A lysine sits in a loop just past the end of a helix, with a leucine on one side and a methionine and an aspartate on the other. It marks the site studied here on the F subunit of a bacterial vacuolar H+-transporting ATPase, and the binder is an antibody Fv. Every structure and outcome below is a computed prediction, untested by experiment.

Target sequence: MDFYVIGDEHMVLGFGLVGIPGTIVSSGDQMLDEIKSVIEKNVKIIMVNERIADSVRDKIETMILKMDFPLVIEIPDRNGPLPDRKSLRELLKSSIGFSL

Starting antibody: VH: EVQLQESGPSLVKPSQTLSLTCSVTGDALSGYAISWIRKFPGNKLEYMGYINFIGKTGYHPSLKSRISITRDTSKNQYYLQLNSVTTEDTATYYCARGGLTYWGQGTSVTVSS VL: DIVLTQSPATLSVTPGDSVSLSCRASQSIDDFLHWYQQKSHESPRLLIKYASQSVSGIPSRFSGSGSGTDFTLSINSVETEDFGMYFCQQSIGVLFTFGGGTKLEIK

Backbone model:
Amino acid sequence: MDFYVIGDEHMVLGFGLVGIPGTIVSSGDQMLDEIKSVIEKNVKIIMVNERIADSVRDKIETMILKMDFPLVIEIPDRNGPLPDRKSLRELLKSSIGFSL
Amino acid sequence: EVQLQESGPSLVKPSQTLSLTCSVTGDALSGYAISWIRKFPGNKLEYMGYINFIGKTGYHPSLKSRISITRDTSKNQYYLQLNSVTTEDTATYYCARGGLTYWGQGTSVTVSS
Amino acid sequence: DIVLTQSPATLSVTPGDSVSLSCRASQSIDDFLHWYQQKSHESPRLLIKYASQSVSGIPSRFSGSGSGTDFTLSINSVETEDFGMYFCQQSIGVLFTFGGGTKLEIK
């Protein structure tokens, strides 16, 4: 199962330490453009920075509502780098209600 | 490769219910987001509605009283039901997935006495 | 409802001509606009996504532009295989809508 991160530098570099690829963005519009690009890469789960996603949340939800993949989950700023797979499992469980 | 195929009757009488099936083959996903679209004589397309990968539906307001989209994920089949049809429901019906990226072949339905 | 208005309704051209097809939205849809080609007896084929993004397997003579409410599909040097119907479709709303179509036909 493939993961991808779209967020600030801290988040992207943090997830990079556990082998999860990502793109650094600084605005909601940049995030939307990157989601469009990442969908083409057969990614199953996109993790997005919650603060950056806030201004475009409705557009993200509309974009994924009728797609087979990916799931998009929001990661709060305070969650920094994700250090292990137990943490990823817990985030996925808490985010399963995103848009659903 | 995932493929979509519509099936059902080609002729339906007015006031009857149109029932179509979209069969999804070629992959083992437990559920897809499927949309139904129809093309009228005269080349007009109408988005009819969807069922998303968790089974939530949404319908075109003009059809909302007559349409039902359902599924059986164990069979990878998705169903369109349109009640109380009239000759104005004569169209080619398509199912599509991936935000309308992948379309079935379409099935032609005529509503006539 | 987000209404998409396509113009012209019919466009007659000679192979080798370059053409532009217009799609106008009744409200801003950002770049959530997609273009489809449909030939006789075929299913619609996605040509351009998100106003201007290329689609794998689509000839480079097809390009798209626009944002907000005004969108254009351009076909550089039309080929005989390009004749048929062209539709725009918006994906910003929960329910998608289509334009009325433009028929591209041989002069």

Heavy and light chain residues carry the prefixes H: and L:, and target residues have none. Numbering runs sequentially along each chain and follows no antibody scheme.

At the start, which serves as the running best, H:Tyr47, H:Tyr50 and L:Phe96 surround that lysine, Lys66. The heavy chain also meets Asp68 and Phe69, while the light chain reaches the helical residues Lys36, Glu40, Lys59 and Met63.

## Candidate 1: H:Tyr50 and L:Asp30

The mutations are H:tyrosine 50 to tryptophan and L:aspartate 30 to glutamine. The tyrosine, in CDR-H2, rests against Leu65 and Lys66; the aspartate, in CDR-L1, forms a salt bridge with Lys59.

Predicted binding is much weaker, and the model finds no reliable placement for the antibody. A larger ring may crowd the loop, and glutamine lacks the charge to pair with Lys59.

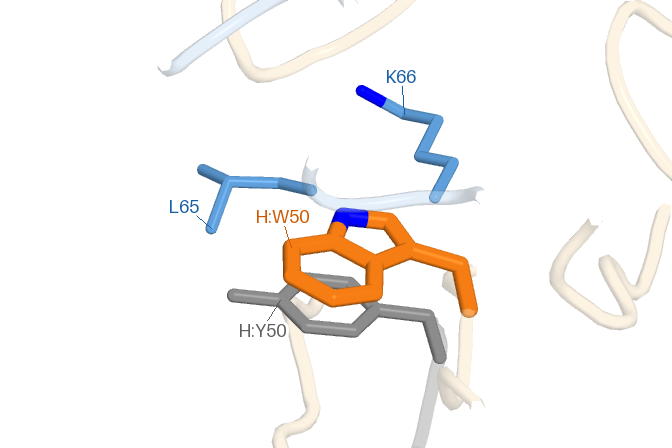
H:tyrosine 50 to tryptophan beside Leu65 and Lys66, with the old side chain gray, the new one orange and target residues blue. Each close-up shows one of several predicted models, with close polar atoms joined by dashes; some don't hold up in repeat predictions, and the text doesn't count them.

## Candidate 2: H:Tyr50 and L:Phe32

Here H:tyrosine 50 to serine, again beside Leu65 and Lys66, joins L:phenylalanine 32 to asparagine, where the ring covers Met63.

The pair greatly weakens predicted binding and leaves the complex uncertain. Small polar side chains probably cannot replace the nonpolar surface of these rings, though either loss could dominate.

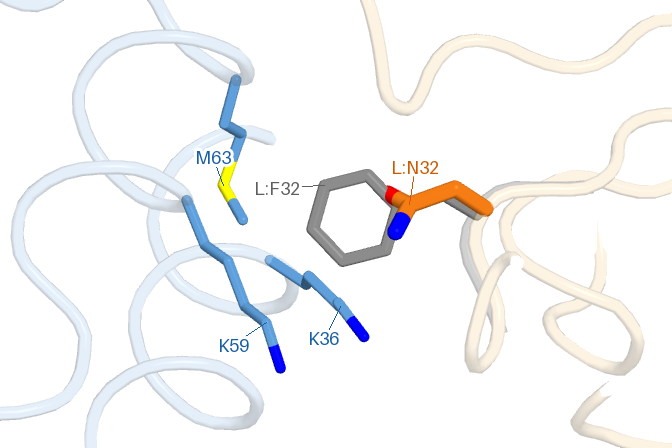
L:phenylalanine 32 to asparagine, overlaid on the earlier design's pose, with Lys36, Lys59 and Met63.

## Candidate 3: H:Ile54 and L:Val94

This candidate combines H:isoleucine 54 to arginine with L:valine 94 to glutamate. The isoleucine touches the target's terminal Leu100, and the valine, in CDR-L3, makes a backbone hydrogen bond to Lys66.

Binding is predicted to be weaker, with no dependable pose. Both mutations put charge where a branched hydrocarbon stood, and partly burying it may cost more than any new attraction repays.

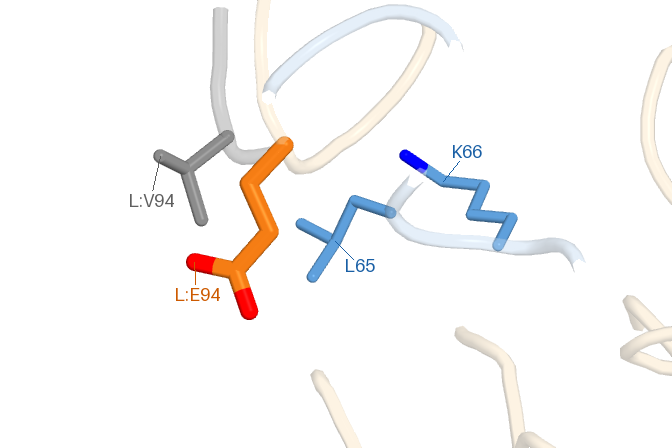
L:valine 94 to glutamate near Leu65 and Lys66.

## Candidate 4: L:Asp30 and L:Val94

L:aspartate 30 to tyrosine alters the partner of Lys59, and L:valine 94 to tyrosine alters a residue whose backbone bonds to Lys66.

The result is far weaker predicted binding, and no trustworthy arrangement emerges. As in candidate 1, the acid facing Lys59 is gone; a bulky ring at L:94 might also displace the backbone.

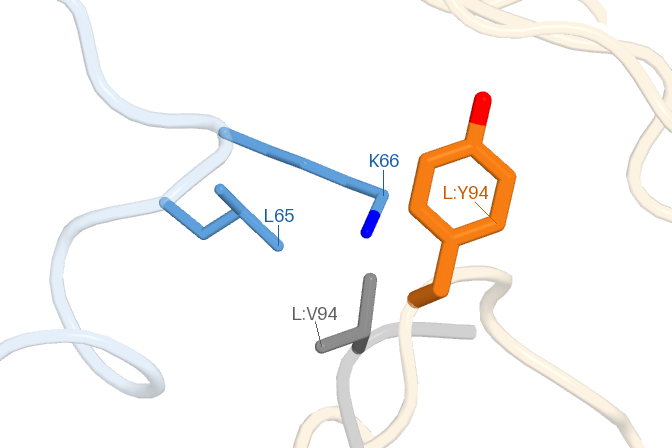
L:valine 94 to tyrosine near Leu65 and Lys66.

## Candidate 5: H:Tyr32 and L:Gln53

H:tyrosine 32 to histidine changes a CDR-H1 ring lying against Asp68. With it comes L:glutamine 53 to tyrosine, at a CDR-L2 position that only grazes Lys36.

Predicted binding is essentially unchanged, so the starting design remains the running best. The histidine hydrogen-bonds to Asp68, and the new tyrosine bonds to Asp33 while lying against Lys36 and Ser37. Light chain rings also reach Thr62 and Met63. However, the backbone bonds from H:Ala33 to Asp68 and H:Gly99 to Lys66 disappear, as does the H:Tyr50 contact with Leu65. Gains along the helices seem to be offset around the loop.

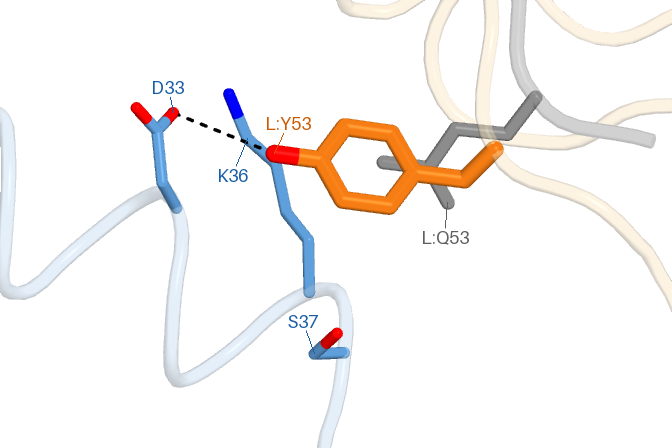
L:glutamine 53 to tyrosine with Asp33, Lys36 and Ser37.

## Candidate 6: H:Gly99 and L:Asp31

The mutations are H:glycine 99 to aspartate and L:aspartate 31 to glutamine. The glycine, in CDR-H3, bonds backbone to backbone with Lys66. The aspartate pairs with Lys36 but also lies near the like-charged Asp33.

Predicted binding falls sharply, and the pose is unresolved. Any relief from repulsion may be outweighed by losing the salt bridge, or a side chain at H:99 may obstruct the close backbone approach.

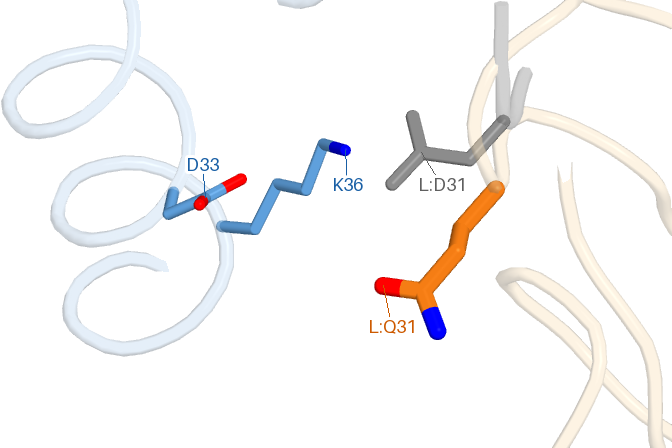
L:aspartate 31 to glutamine with Asp33 and Lys36.

## Candidate 7: H:Gly98 and L:Tyr50

H:glycine 98 to glutamate accompanies L:tyrosine 50 to glutamate. The glycine brushes Lys66, Met67 and Asp68, while the tyrosine lies along Lys36.

Much weaker binding is predicted, without a settled pose. Although both acids land near lysines, one could be repelled by Asp68, and the other gives up an aromatic face suited to the hydrocarbon stem of Lys36.

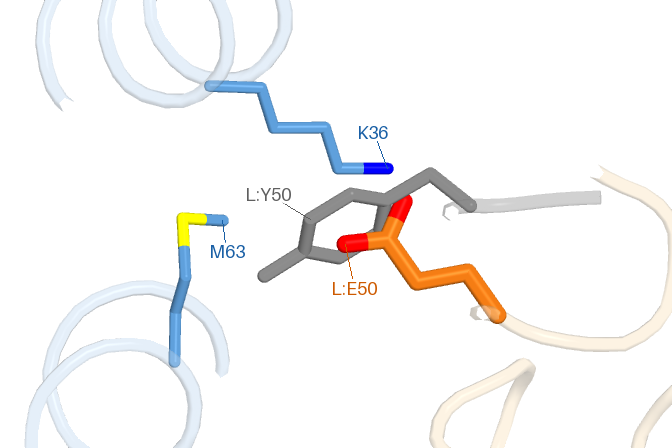
L:tyrosine 50 to glutamate with Lys36 and Met63.

## Candidate 8: H:Phe53 and H:Lys56

Both mutations fall in CDR-H2: H:phenylalanine 53 to lysine and H:lysine 56 to glycine. The phenylalanine contacts Leu71 and Leu100; the old lysine has no lasting target contact.

Predicted binding is stronger, and this becomes the running best. H:Lys53 lies against Asp68, while H:Gly56 stays clear of the target. H:Leu29 loses Phe69, and H:Ala33 loses its bond to Asp68. A positive charge near that aspartate plausibly helps, but the glycine could also contribute by changing the loop's shape.

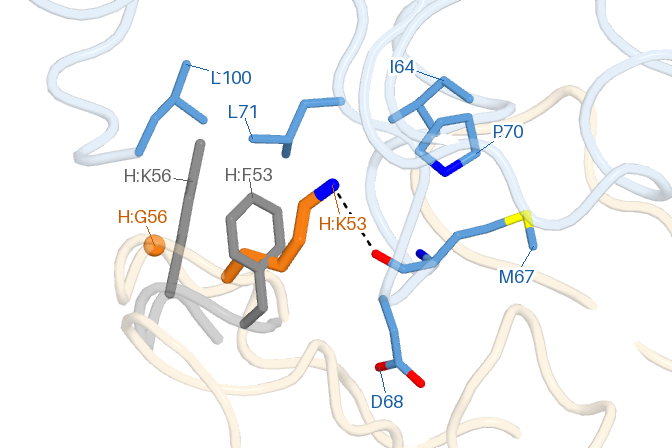
H:phenylalanine 53 to lysine and H:lysine 56 to glycine, with target residues including Met67, Asp68, Leu71 and Leu100.

## Candidate 9: H:Arg97 and L:Asp31

H:arginine 97 to lysine changes a CDR-H3 residue that forms a salt bridge with Asp68. L:aspartate 31 to tyrosine changes the partner of Lys36.

This pair is far weaker in predicted binding and yields no credible pose. Lysine keeps the charge but lacks arginine's reach and forked tip. The acid at L:31 is also missing, as in candidate 6, which suggests that it matters.

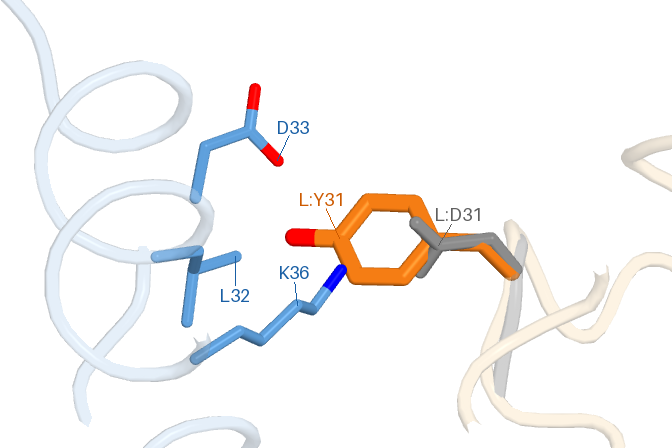
L:aspartate 31 to tyrosine, overlaid on the earlier design's pose, with Leu32, Asp33 and Lys36.

## Candidate 10: H:Leu29 and L:Phe96

The mutations are H:leucine 29 to serine, at a position now out of regular contact, and L:phenylalanine 96 to leucine, where the CDR-L3 ring presses on Lys66.

Predicted binding holds level, and candidate 8 remains the running best. The serine stays off the target, the leucine still meets Lys66, and L:Ser91 gains a backbone hydrogen bond to Thr62. An aromatic ring appears dispensable at L:96.

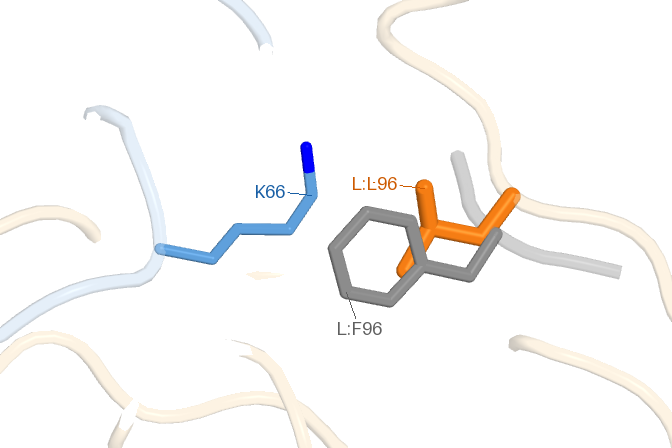
L:phenylalanine 96 to leucine beside Lys66.

## Candidate 11: H:Tyr32 and L:Gly93

H:tyrosine 32 to histidine returns, beside Asp68, now with L:glycine 93 to aspartate, where the glycine skims Thr62 and Lys66.

The combination strengthens predicted binding and takes over as the running best. The histidine both touches and hydrogen-bonds to Asp68, whereas the aspartate only brushes Thr62. H:Leu29 regains Phe69, H:Ala33 recovers its bond to Asp68, and L:Tyr50 reaches Met63. Histidine offers an apt donor for a carboxylate, but it brought no net gain in candidate 5, so its partner mutation or the altered background may matter too.

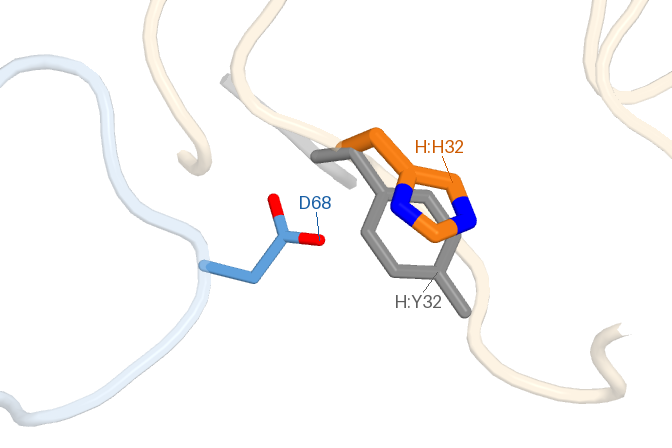
H:tyrosine 32 to histidine beside Asp68.

## Candidate 12: L:Asp93 and L:Phe96

L:aspartate 93 to leucine, at the fringe near Thr62, is paired with L:phenylalanine 96 to arginine, against Lys66.

Predicted binding drops steeply, and the antibody has no well-defined position. Repulsion between the arginine and Lys66 is a likely cause, though removing the nearby acid may add to it.

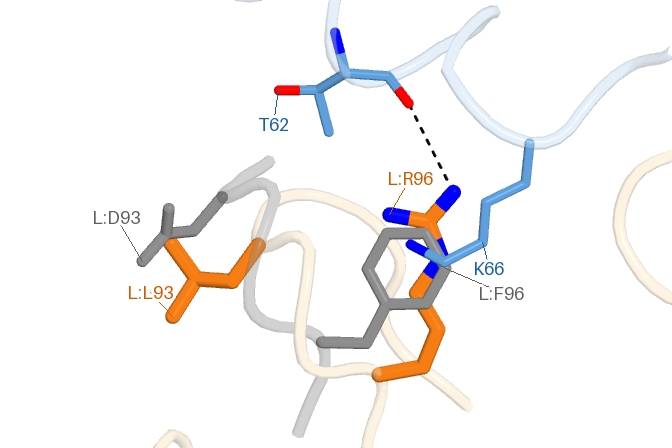
L:phenylalanine 96 to arginine and L:aspartate 93 to leucine, with Thr62 and Lys66.

## Candidate 13: H:Leu29 and L:Asp30

H:leucine 29 to tyrosine enlarges a residue touching Asp68 and Phe69, and L:aspartate 30 to glutamate lengthens the partner of Lys59.

Binding is predicted to weaken, so candidate 11 stays the running best. The tyrosine keeps both neighbors, and the glutamate lies against Lys59 with the salt bridge intact. L:Tyr50 loses Met63, which hints at a small shift, but the contacts do not clearly explain the result.

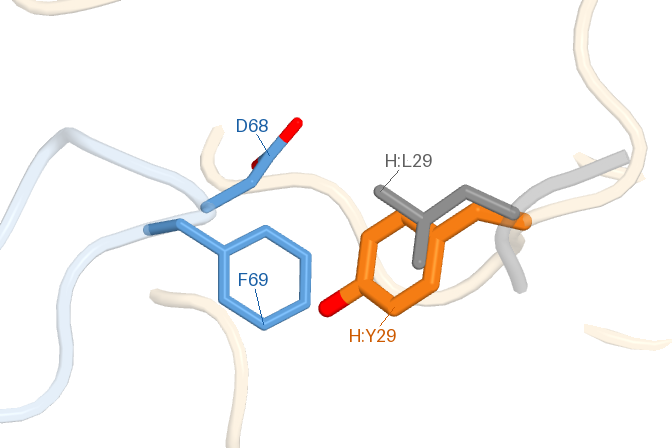
H:leucine 29 to tyrosine with Asp68 and Phe69.

## Candidate 14: H:Gly98 and L:Phe96

The mutations are H:glycine 98 to asparagine and L:phenylalanine 96 to aspartate. The glycine lightly touches Lys66 and Met67, and the phenylalanine rests on Lys66.

Predicted binding is much stronger, making this the running best. L:Asp96 forms a salt bridge with Lys66, while H:Asn98 makes only glancing contact from Lys66 to Phe69. Charge pairing fits the series at L:96, where leucine accompanies no change, arginine a large loss and aspartate a large gain. None was tested alone, so the asparagine may share the credit.

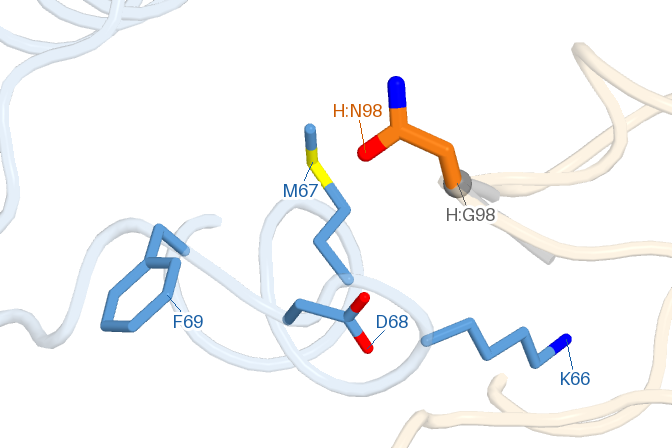
H:glycine 98 to asparagine with Lys66, Met67, Asp68 and Phe69.

## Candidate 15: H:Tyr50 and L:Tyr50

H:tyrosine 50 to leucine replaces the ring on Leu65 and Lys66, and L:tyrosine 50 to histidine replaces the ring on Lys36 and Met63.

Predicted binding is weaker than for the running best. The leucine retains only Leu65, and the histidine only Lys36. Hydrogen bonds from H:Lys53 to the Asp68 backbone and from the L:Ser91 backbone to Thr62 also vanish. Each tyrosine seems to span neighbors that its smaller replacement cannot.

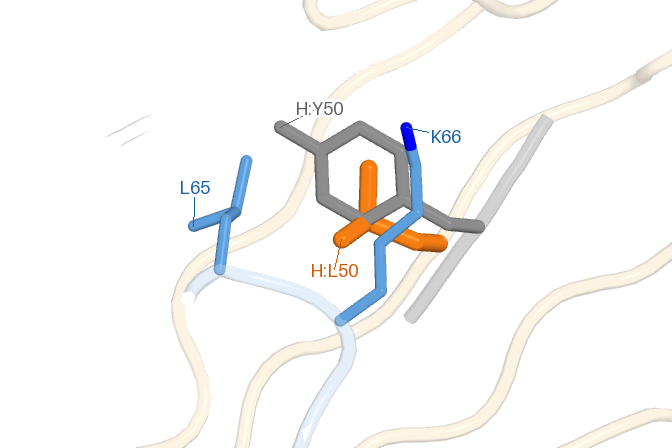
H:tyrosine 50 to leucine with Leu65 and Lys66.

## What the target asks of a binder

Candidate 14 is the best overall, with a confidently modelled interface and much stronger predicted binding than the start. It carries H:His32, H:Lys53, H:Gly56, H:Asn98, L:Asp93 and L:Asp96.

Final antibody: VH: EVQLQESGPSLVKPSQTLSLTCSVTGDALSGHAISWIRKFPGNKLEYMGYINKIGGTGYHPSLKSRISITRDTSKNQYYLQLNSVTTEDTATYYCARNGLTYWGQGTSVTVSS VL: DIVLTQSPATLSVTPGDSVSLSCRASQSIDDFLHWYQQKSHESPRLLIKYASQSVSGIPSRFSGSGSGTDFTLSINSVETEDFGMYFCQQSIDVLDTFGGGTKLEIK

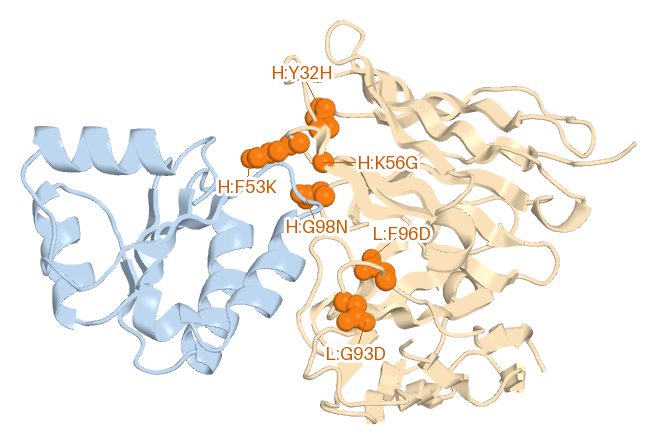
The final complex, with the target pale blue, the antibody pale orange and side chains that differ from the start as orange spheres.

The predictions favor enclosing Lys66, with an acid at L:96 for its charge, tyrosines at H:47 and H:50 alongside it, and backbone hydrogen bonds from H:Gly99 and L:Val94. Around Asp68 they favor hydrogen-bond donors: H:His32, H:Lys53 and the H:Ala33 backbone. Along the helices, they favor aspartates at L:30 and L:31 for Lys59 and Lys36, L:Lys49 opposite Glu40, and the rings of L:Phe32 and L:Tyr50 over Met63.

The changes to avoid are positive charge at L:96, loss of the CDR-L1 acids, replacement of L:Phe32 or either Tyr50, and added bulk or charge at H:99 and L:94. Because every mutation came with a partner, these preferences are inferred from pairs.